# Designing a minibinder against a clostridial 5-formyltetrahydrofolate cyclo-ligase

A proline with two methionines nearby marks this mostly helical site on 5-formyltetrahydrofolate cyclo-ligase from Clostridia. The binder, 63 residues long, faces it with two helices.

Target: MKTNLRNHYKNIRNQLTTKEVEQKSLEILKILTNHYSWKNAKRLMIYMSFQKEVMTMPIIETALLEQKEVIIPISNLTNCTITPSLLTSVDELRPNRLGILELPPNKQISINPALIDLCLIPGIAFDLQGHRLGFGKGYYDRFLPLLKSSTPKIGLAFDCQISNNALPFDKHDFRMNKLCTEKMLYTIK

Starting binder: MKKKEKKKRRKKRKLKKAKRFWKRVYGSPNDDDDDDDDGGDPVLSATMLEMFDYIEELALKML

Co-folded model of the target and the binder:
């Protein structure tokens, strides 16, 4: 069931043109940077976007120019975990074989997850109860428990990735506190 | 006074570096004209330039 839903929402997102991704990502940038969760954050975690995801490099550049600390995930493909690493400059990033920007091992600086005061989270789909359909490997499900409960967990997605129907959700999965789309920022109750 | 101007110049230099980086990541070939374009510097879309302008405005407001 989750695999069919993942394929469904991937297909919807993949129908977006490059121009649409850029335009929607600009609106997300504006909405996010004007929100108090962004304004109050001194140390935020954000992923490196790929393909038709919400473009995160503009968000990263904004954070760095506002002198916020930017934390990015370092993936361990063997055990499907992520660890947070400080990013001091985008100049440190190098593309991997898939074209995804990553930090080389000698540039990685570990950060205690409890110090993160805003976490921006990817997903294939979200619902309005804060459930997230991820990529199926459990990376964020293993990571999110390490954050303080008070740390805002904001899913970044395009509006077309928001399901009106409840998504499958295990009792151990973590819910988003908020969702940010090009239409608005939702607060999940 | 001179500290504030130095910070502004440093931020503008950082913004120029960021723009070059974005051209590498998001840019497209600059070959709209004719058949001699082997590639020039990659070109950002109008929306990407607007995004950069927004980021620049935010960064300069923080001074």
């Amino acid at each position: 069931m989750k695999t069919n839903l993942r394929n469904h929402y991937k297909n919807i997102r993949n129908q977006l043109t490059t121009k649409e991704v850029e335009q929607k990502s600009l609106e997300i940038l504006k909405i996010l940077t004007n929100h108090y969760s962004w304004k109050n954050a001194k140390r935020l975690m954000i992923y490196m976007s790929f393909q038709k995801e919400v473009m995160t490099m503009p968000i990263i550049e904004t954070a760095l120019l506002e002198q916020k600390e930017v934390i990015i995930p370092i993936s361990n493909l063997t055990n499907c975990t992520i660890t947070p690493s400080l990013l001091t400059s985008v100049d440190e990033l190098r593309p991997n074989r898939l074209g995804i920007l990553e930090l080389p091992p000698n540039k990685q600086i570990s950060i205690n997850p409890a110090l993160i005061d805003l976490c921006l989270i990817p997903g294939i789909a979200f619902d309005l109860q804060g459930h997230r359909l991820g990529f199926g490997k459990g990376y964020y499900d293993r990571f999110l428990p390490l954050l303080k409960s008070s740390t805002p967990k904001i899913g970044l997605a395009f509006d077309c990735q928001i399901s009106n129907n409840a998504l499958p959700f295990d009792k151990h999965d973590f819910r988003m506190n908020k969702l940010c789309t090009e239409k608005m920022l939702y607060t999940i109750k | 006074m001179k500290k504030k101007e130095k910070k502004k110049r440093r931020k503008k230099r950082k913004l120029k570096k960021a723009k070059r980086f974005w051209k590498r990541v998001y840019g497209s070939p600059n070959d709209d004209d004719d058949d001699d374009d082997d590639g020039g510097d990659p070109v950002l879309s109008a929306t990407m330039l607007e995004m950069f302008d927004y980021i620049e405005e935010l960064a300069l407001k923080m001074l």

All structures here are computed, as is every verdict on whether binding rises, falls or holds; nothing is measured. Mutations are always in the binder, and each variant builds on the best design so far.

## The first helix

The first variant changes leucine 15 to glutamate and tyrosine 26 to glutamate. Leu15 rests on target Leu65, and Tyr26 on target Met55 and Met57. With both introduced, binding is predicted to weaken. No reliable pose emerges, plausibly because charges suit these greasy partners poorly.

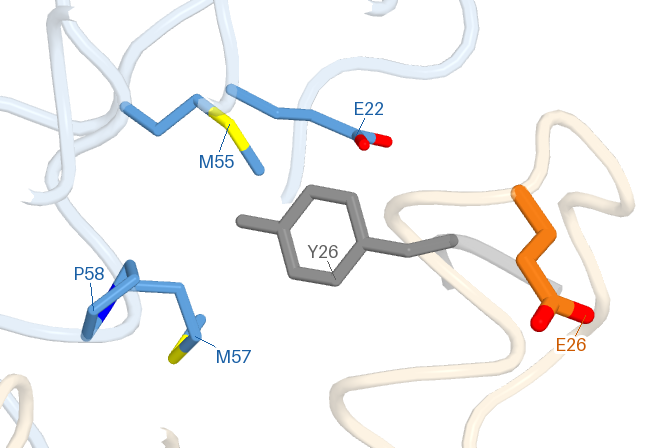
Tyrosine 26 to glutamate, overlaid on the earlier pose near Met55 and Met57, with the old side chain gray, the new orange and target residues blue. These views use one predicted model apiece and draw its polar contacts as dashes; the description keeps to bonds found in a majority of the models.

Lysine 17 to arginine alters a salt bridge partner of target Asp91. Predicted binding persists about unchanged. Arg17 makes no lasting contact, so the bridge looks dispensable, but the starting design stays.

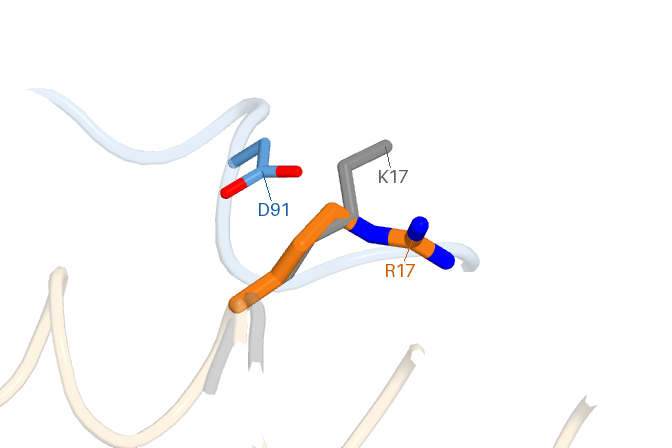
Lysine 17 to arginine, near target Asp91.

Next come alanine 18 to asparagine and tryptophan 22 to arginine. Ala18 grazes target Glu61, while Trp22 lies against target Met57, Pro58 and Glu61. The expected effect is a looser hold. The model finds no convincing placement; losing the ring over Pro58 could explain this, though Asn18 may contribute.

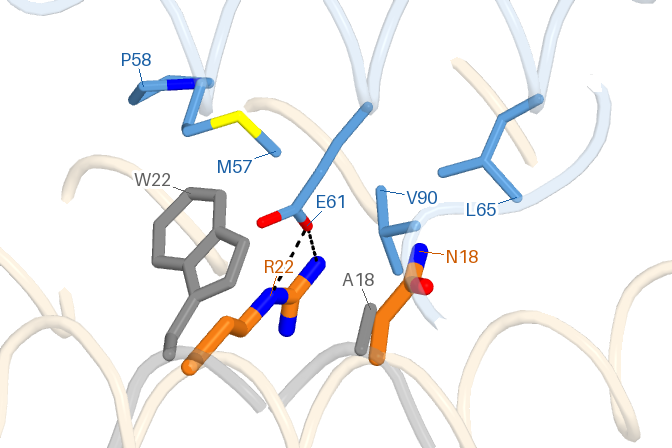
Tryptophan 22 to arginine and alanine 18 to asparagine, with target Met57, Pro58 and Glu61.

## Contacts along both helices

Lysine 11 to leucine is paired with threonine 47 to proline. Lys11 brushes target Leu65, and Thr47 sits against target Glu22 and Gln23. Swapping these in gives a stronger predicted binder, now the best design so far. The contacts stay the same. Proline may steady the start of the second helix, but neither mutation is tested alone.

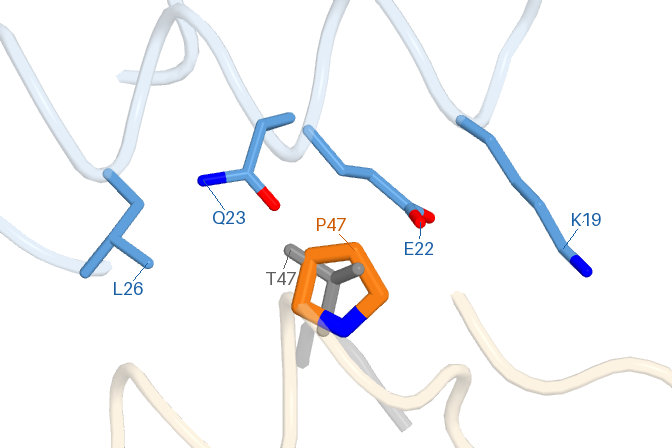
Threonine 47 to proline, beside target Glu22 and Gln23.

Another variant combines alanine 18 to tyrosine with tyrosine 54 to aspartate. Ala18 only skims target Glu61, whereas Tyr54 lies on target Leu29 and Lys30 and hydrogen-bonds to Thr33. This binder is predicted to stick far worse, and has no dependable pose. Aspartate probably cannot replace the ring's packing, and Tyr18 may crowd the interface.

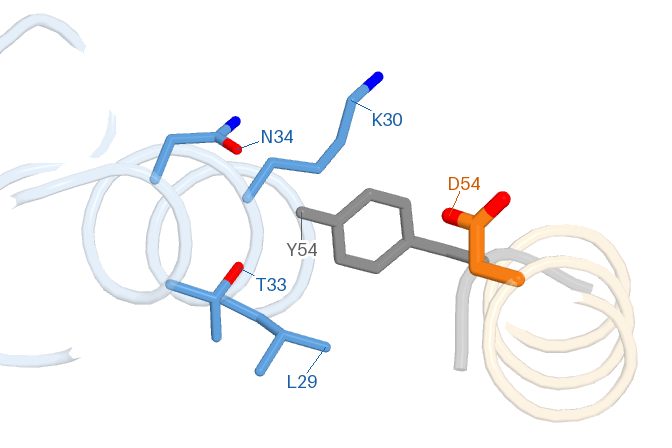
Tyrosine 54 to aspartate, with target Leu29, Lys30 and Thr33.

Phenylalanine 21 to tyrosine comes with serine 45 to tyrosine. Phe21 touches target Met57 and Val90, and Ser45, in a loop, hydrogen-bonds to target Glu22. With both in place, modelled binding drops sharply. The pose is again uncertain. Either a hydroxyl in a nonpolar spot or a bulky ring replacing serine could be responsible.

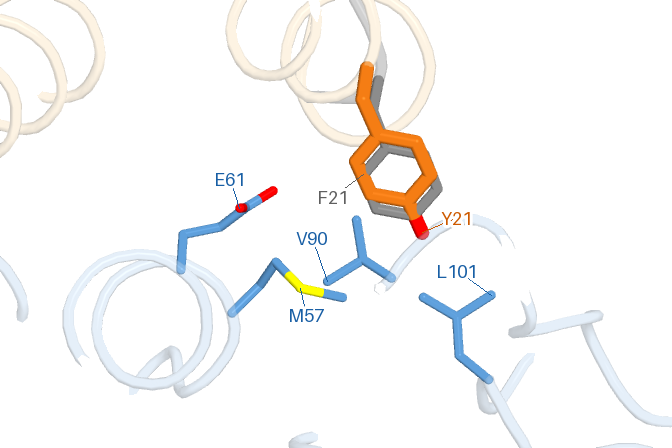
Phenylalanine 21 to tyrosine, near target Met57, Val90 and Leu101.

Now take tryptophan 22 to isoleucine with methionine 48 to lysine. Trp22 here covers target Pro58 and Glu61, and Met48 meets target Glu22 and Met55. Binding should weaken, by the prediction. Ile22 keeps the same partners, and Lys48 forms a salt bridge with Glu22 but leaves Met55. Binder Ala18 and Tyr26 gain contacts too, yet these apparently cannot offset the smaller side chain at 22, the lost methionine packing, or both.

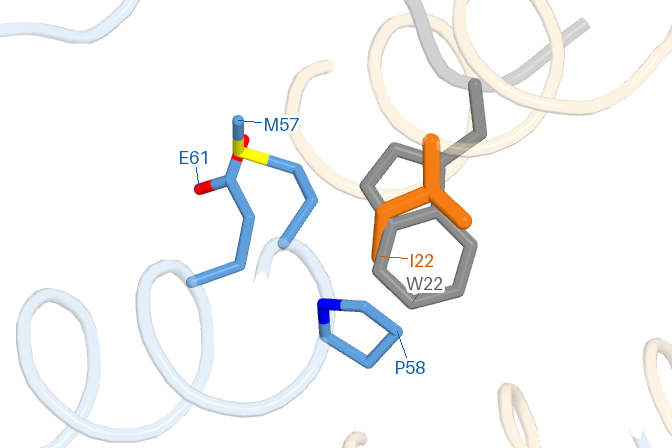
Tryptophan 22 to isoleucine, with target Met57, Pro58 and Glu61.

Glutamate 50 to lysine replaces a residue that leans on target Leu26 and forms a salt bridge with target Lys30. The computed hold is tighter, making this the best design so far. Lys50 loses the bridge and only grazes Leu26, so the contacts do not explain the gain.

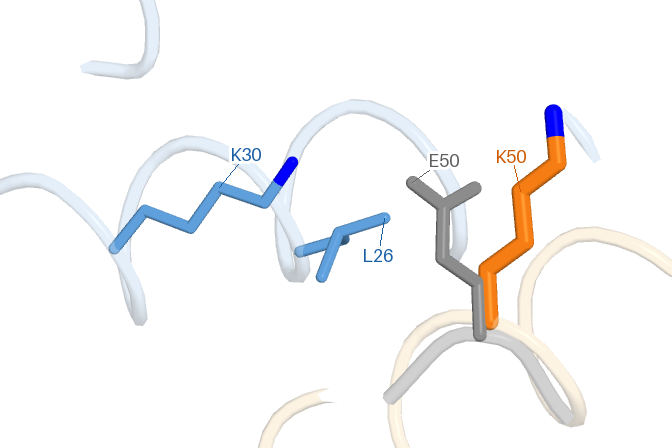
Glutamate 50 to lysine, near target Leu26 and Lys30.

## Around the target's Leu65

Leucine 11 to isoleucine changes a side chain that just reaches target Leu65. The swap leaves an equally good predicted binder and is not kept. Ile11 has no stable contact, suggesting a peripheral position. Elsewhere, binder Phe21 and Trp22 pick up target Leu101 and Met57 respectively, while binder Met51 loses target Leu29.

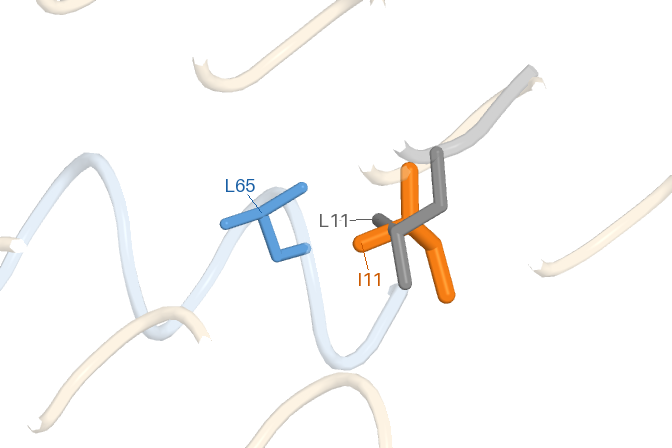
Leucine 11 to isoleucine, near target Leu65.

Leucine 11 to isoleucine then appears with leucine 15 to asparagine. Of the two leucines, only Leu15 sits firmly on target Leu65. This variant is expected to stick much less well. Asn15 hardly reaches Leu65, and since Ile11 alone is neutral, losing that hydrophobic contact is the likely cause.

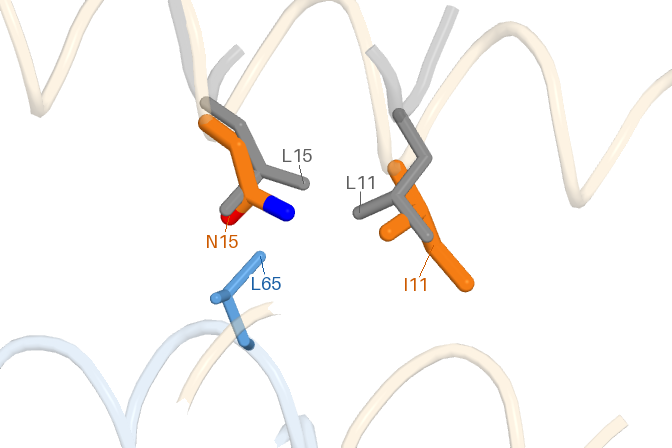
Leucine 15 to asparagine and leucine 11 to isoleucine, with target Leu65.

## The second helix and the patch around the target's Pro58

Methionine 48 to glutamine alters the residue spanning target Glu22 and Met55. If it is introduced, predicted binding falls steeply. Gln48 hydrogen-bonds to Glu22 but gives up Met55, while binder Met51 shifts from target Leu29 to Met55. As with lysine earlier, a polar bond seems a poor trade for nonpolar packing.

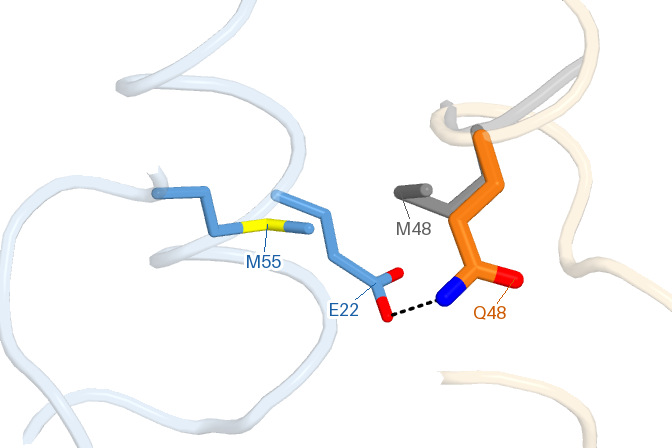
Methionine 48 to glutamine, with target Glu22 and Met55.

Lysine 50 to glutamate is combined with leucine 58 to alanine. Lys50 skims target Leu26, and Leu58 rests on target Thr33. When both are applied, modelled binding weakens greatly. Glu50 regains its bridge to target Lys30, and Ala58 has no steady partner. Undoing the earlier gain probably explains part of the drop, and shortening residue 58 may add to it.

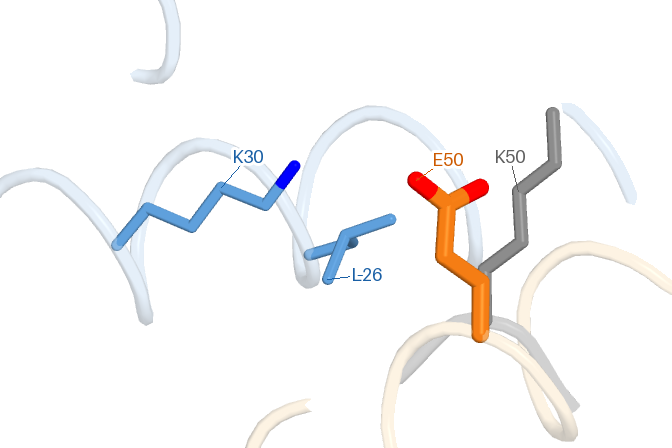
Lysine 50 to glutamate, near target Leu26 and Lys30.

Tryptophan 22 to phenylalanine arrives with leucine 58 to histidine. Trp22 covers target Pro58 and Glu61, and Leu58 touches target Thr33. The predicted hold is tighter, and this becomes the best design so far. Phe22 retains both partners, while His58 packs against target Glu66 and hydrogen-bonds to it. Binder Pro47 also reaches target Lys19, and binder Tyr54 reaches target Leu26. Keeping a ring while adding a polar contact may help, but the credit cannot be split.

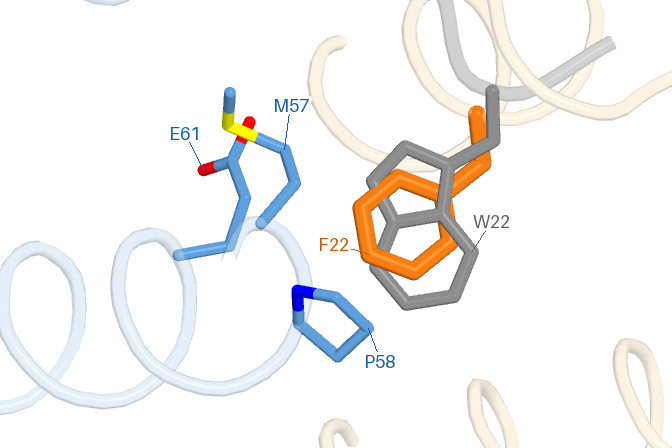
Tryptophan 22 to phenylalanine, with target Met57, Pro58 and Glu61.

Glutamate 57 to aspartate shortens a side chain with no regular target contact. The result is an equally good predicted binder, and is not kept. Asp57 likewise stays off the target, which probably explains the tolerance.

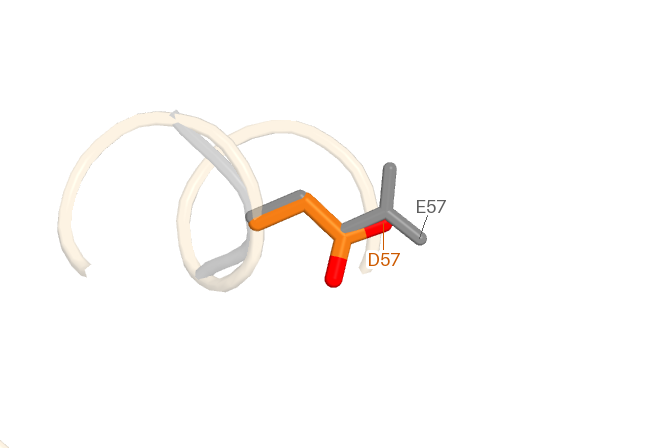
Glutamate 57 to aspartate, with no target residue close enough to draw.

Alanine 59 to methionine enlarges a residue touching target Leu65. This variant is computed to stick about as well as the best design so far, which stands. The methionine adds target Glu66, but binder Leu15, Ile55 and His58 each lose a packing contact, so the changes may cancel.

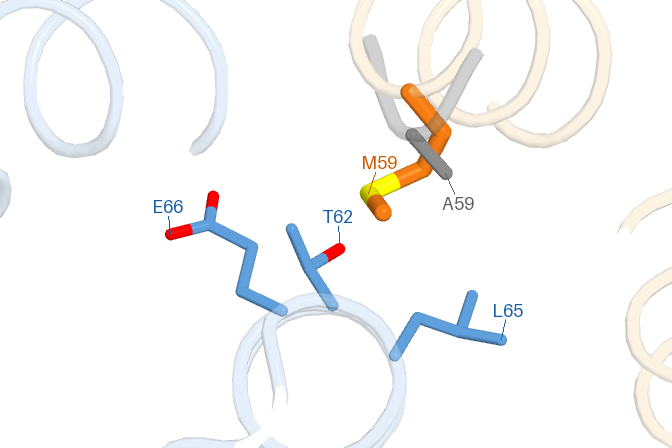
Alanine 59 to methionine, with target Thr62, Leu65 and Glu66.

## What the target wants

The best design overall carries Leu11, Phe22, Pro47, Lys50 and His58. It has a confidently modelled interface and is predicted to bind far better than the start.

Final binder: MKKKEKKKRRLKRKLKKAKRFFKRVYGSPNDDDDDDDDGGDPVLSAPMLKMFDYIEEHALKML

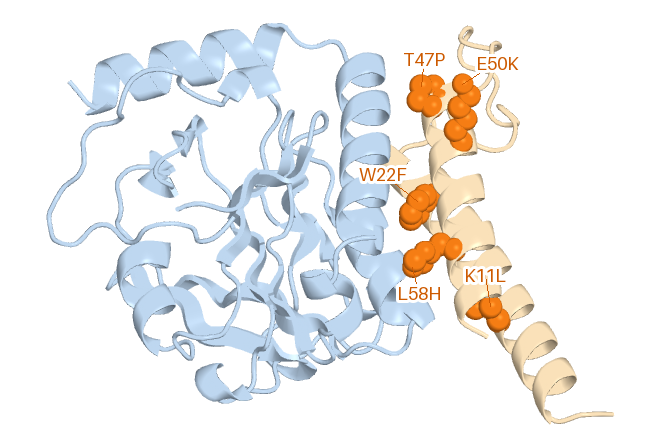
The final complex, with the target pale blue, the binder pale orange and the mutated side chains as orange spheres.

The predictions most clearly favor hydrophobic packing from binder Leu15 onto target Leu65, and from binder Met48 onto target Met55. They also prefer lysine to glutamate at binder position 50, for reasons the contacts leave open.

Paired mutations give softer support for aromatic rings in the binder: Phe21 on target Met57 and Val90, Phe22 on Pro58, Tyr26 on the two methionines, and Tyr54 on Leu29 and Lys30. The same caveat applies to binder Pro47, and to His58 facing target Glu66. Binder Met51 and Ile55 also pack around target Pro58 but are untested.

Binder positions 11, 17 and 57 tolerate conservative swaps, and extra bulk at 59 brings no predicted gain. Above all, the predictions argue against trading nonpolar contacts for polar or charged side chains, even when that creates a hydrogen bond or salt bridge.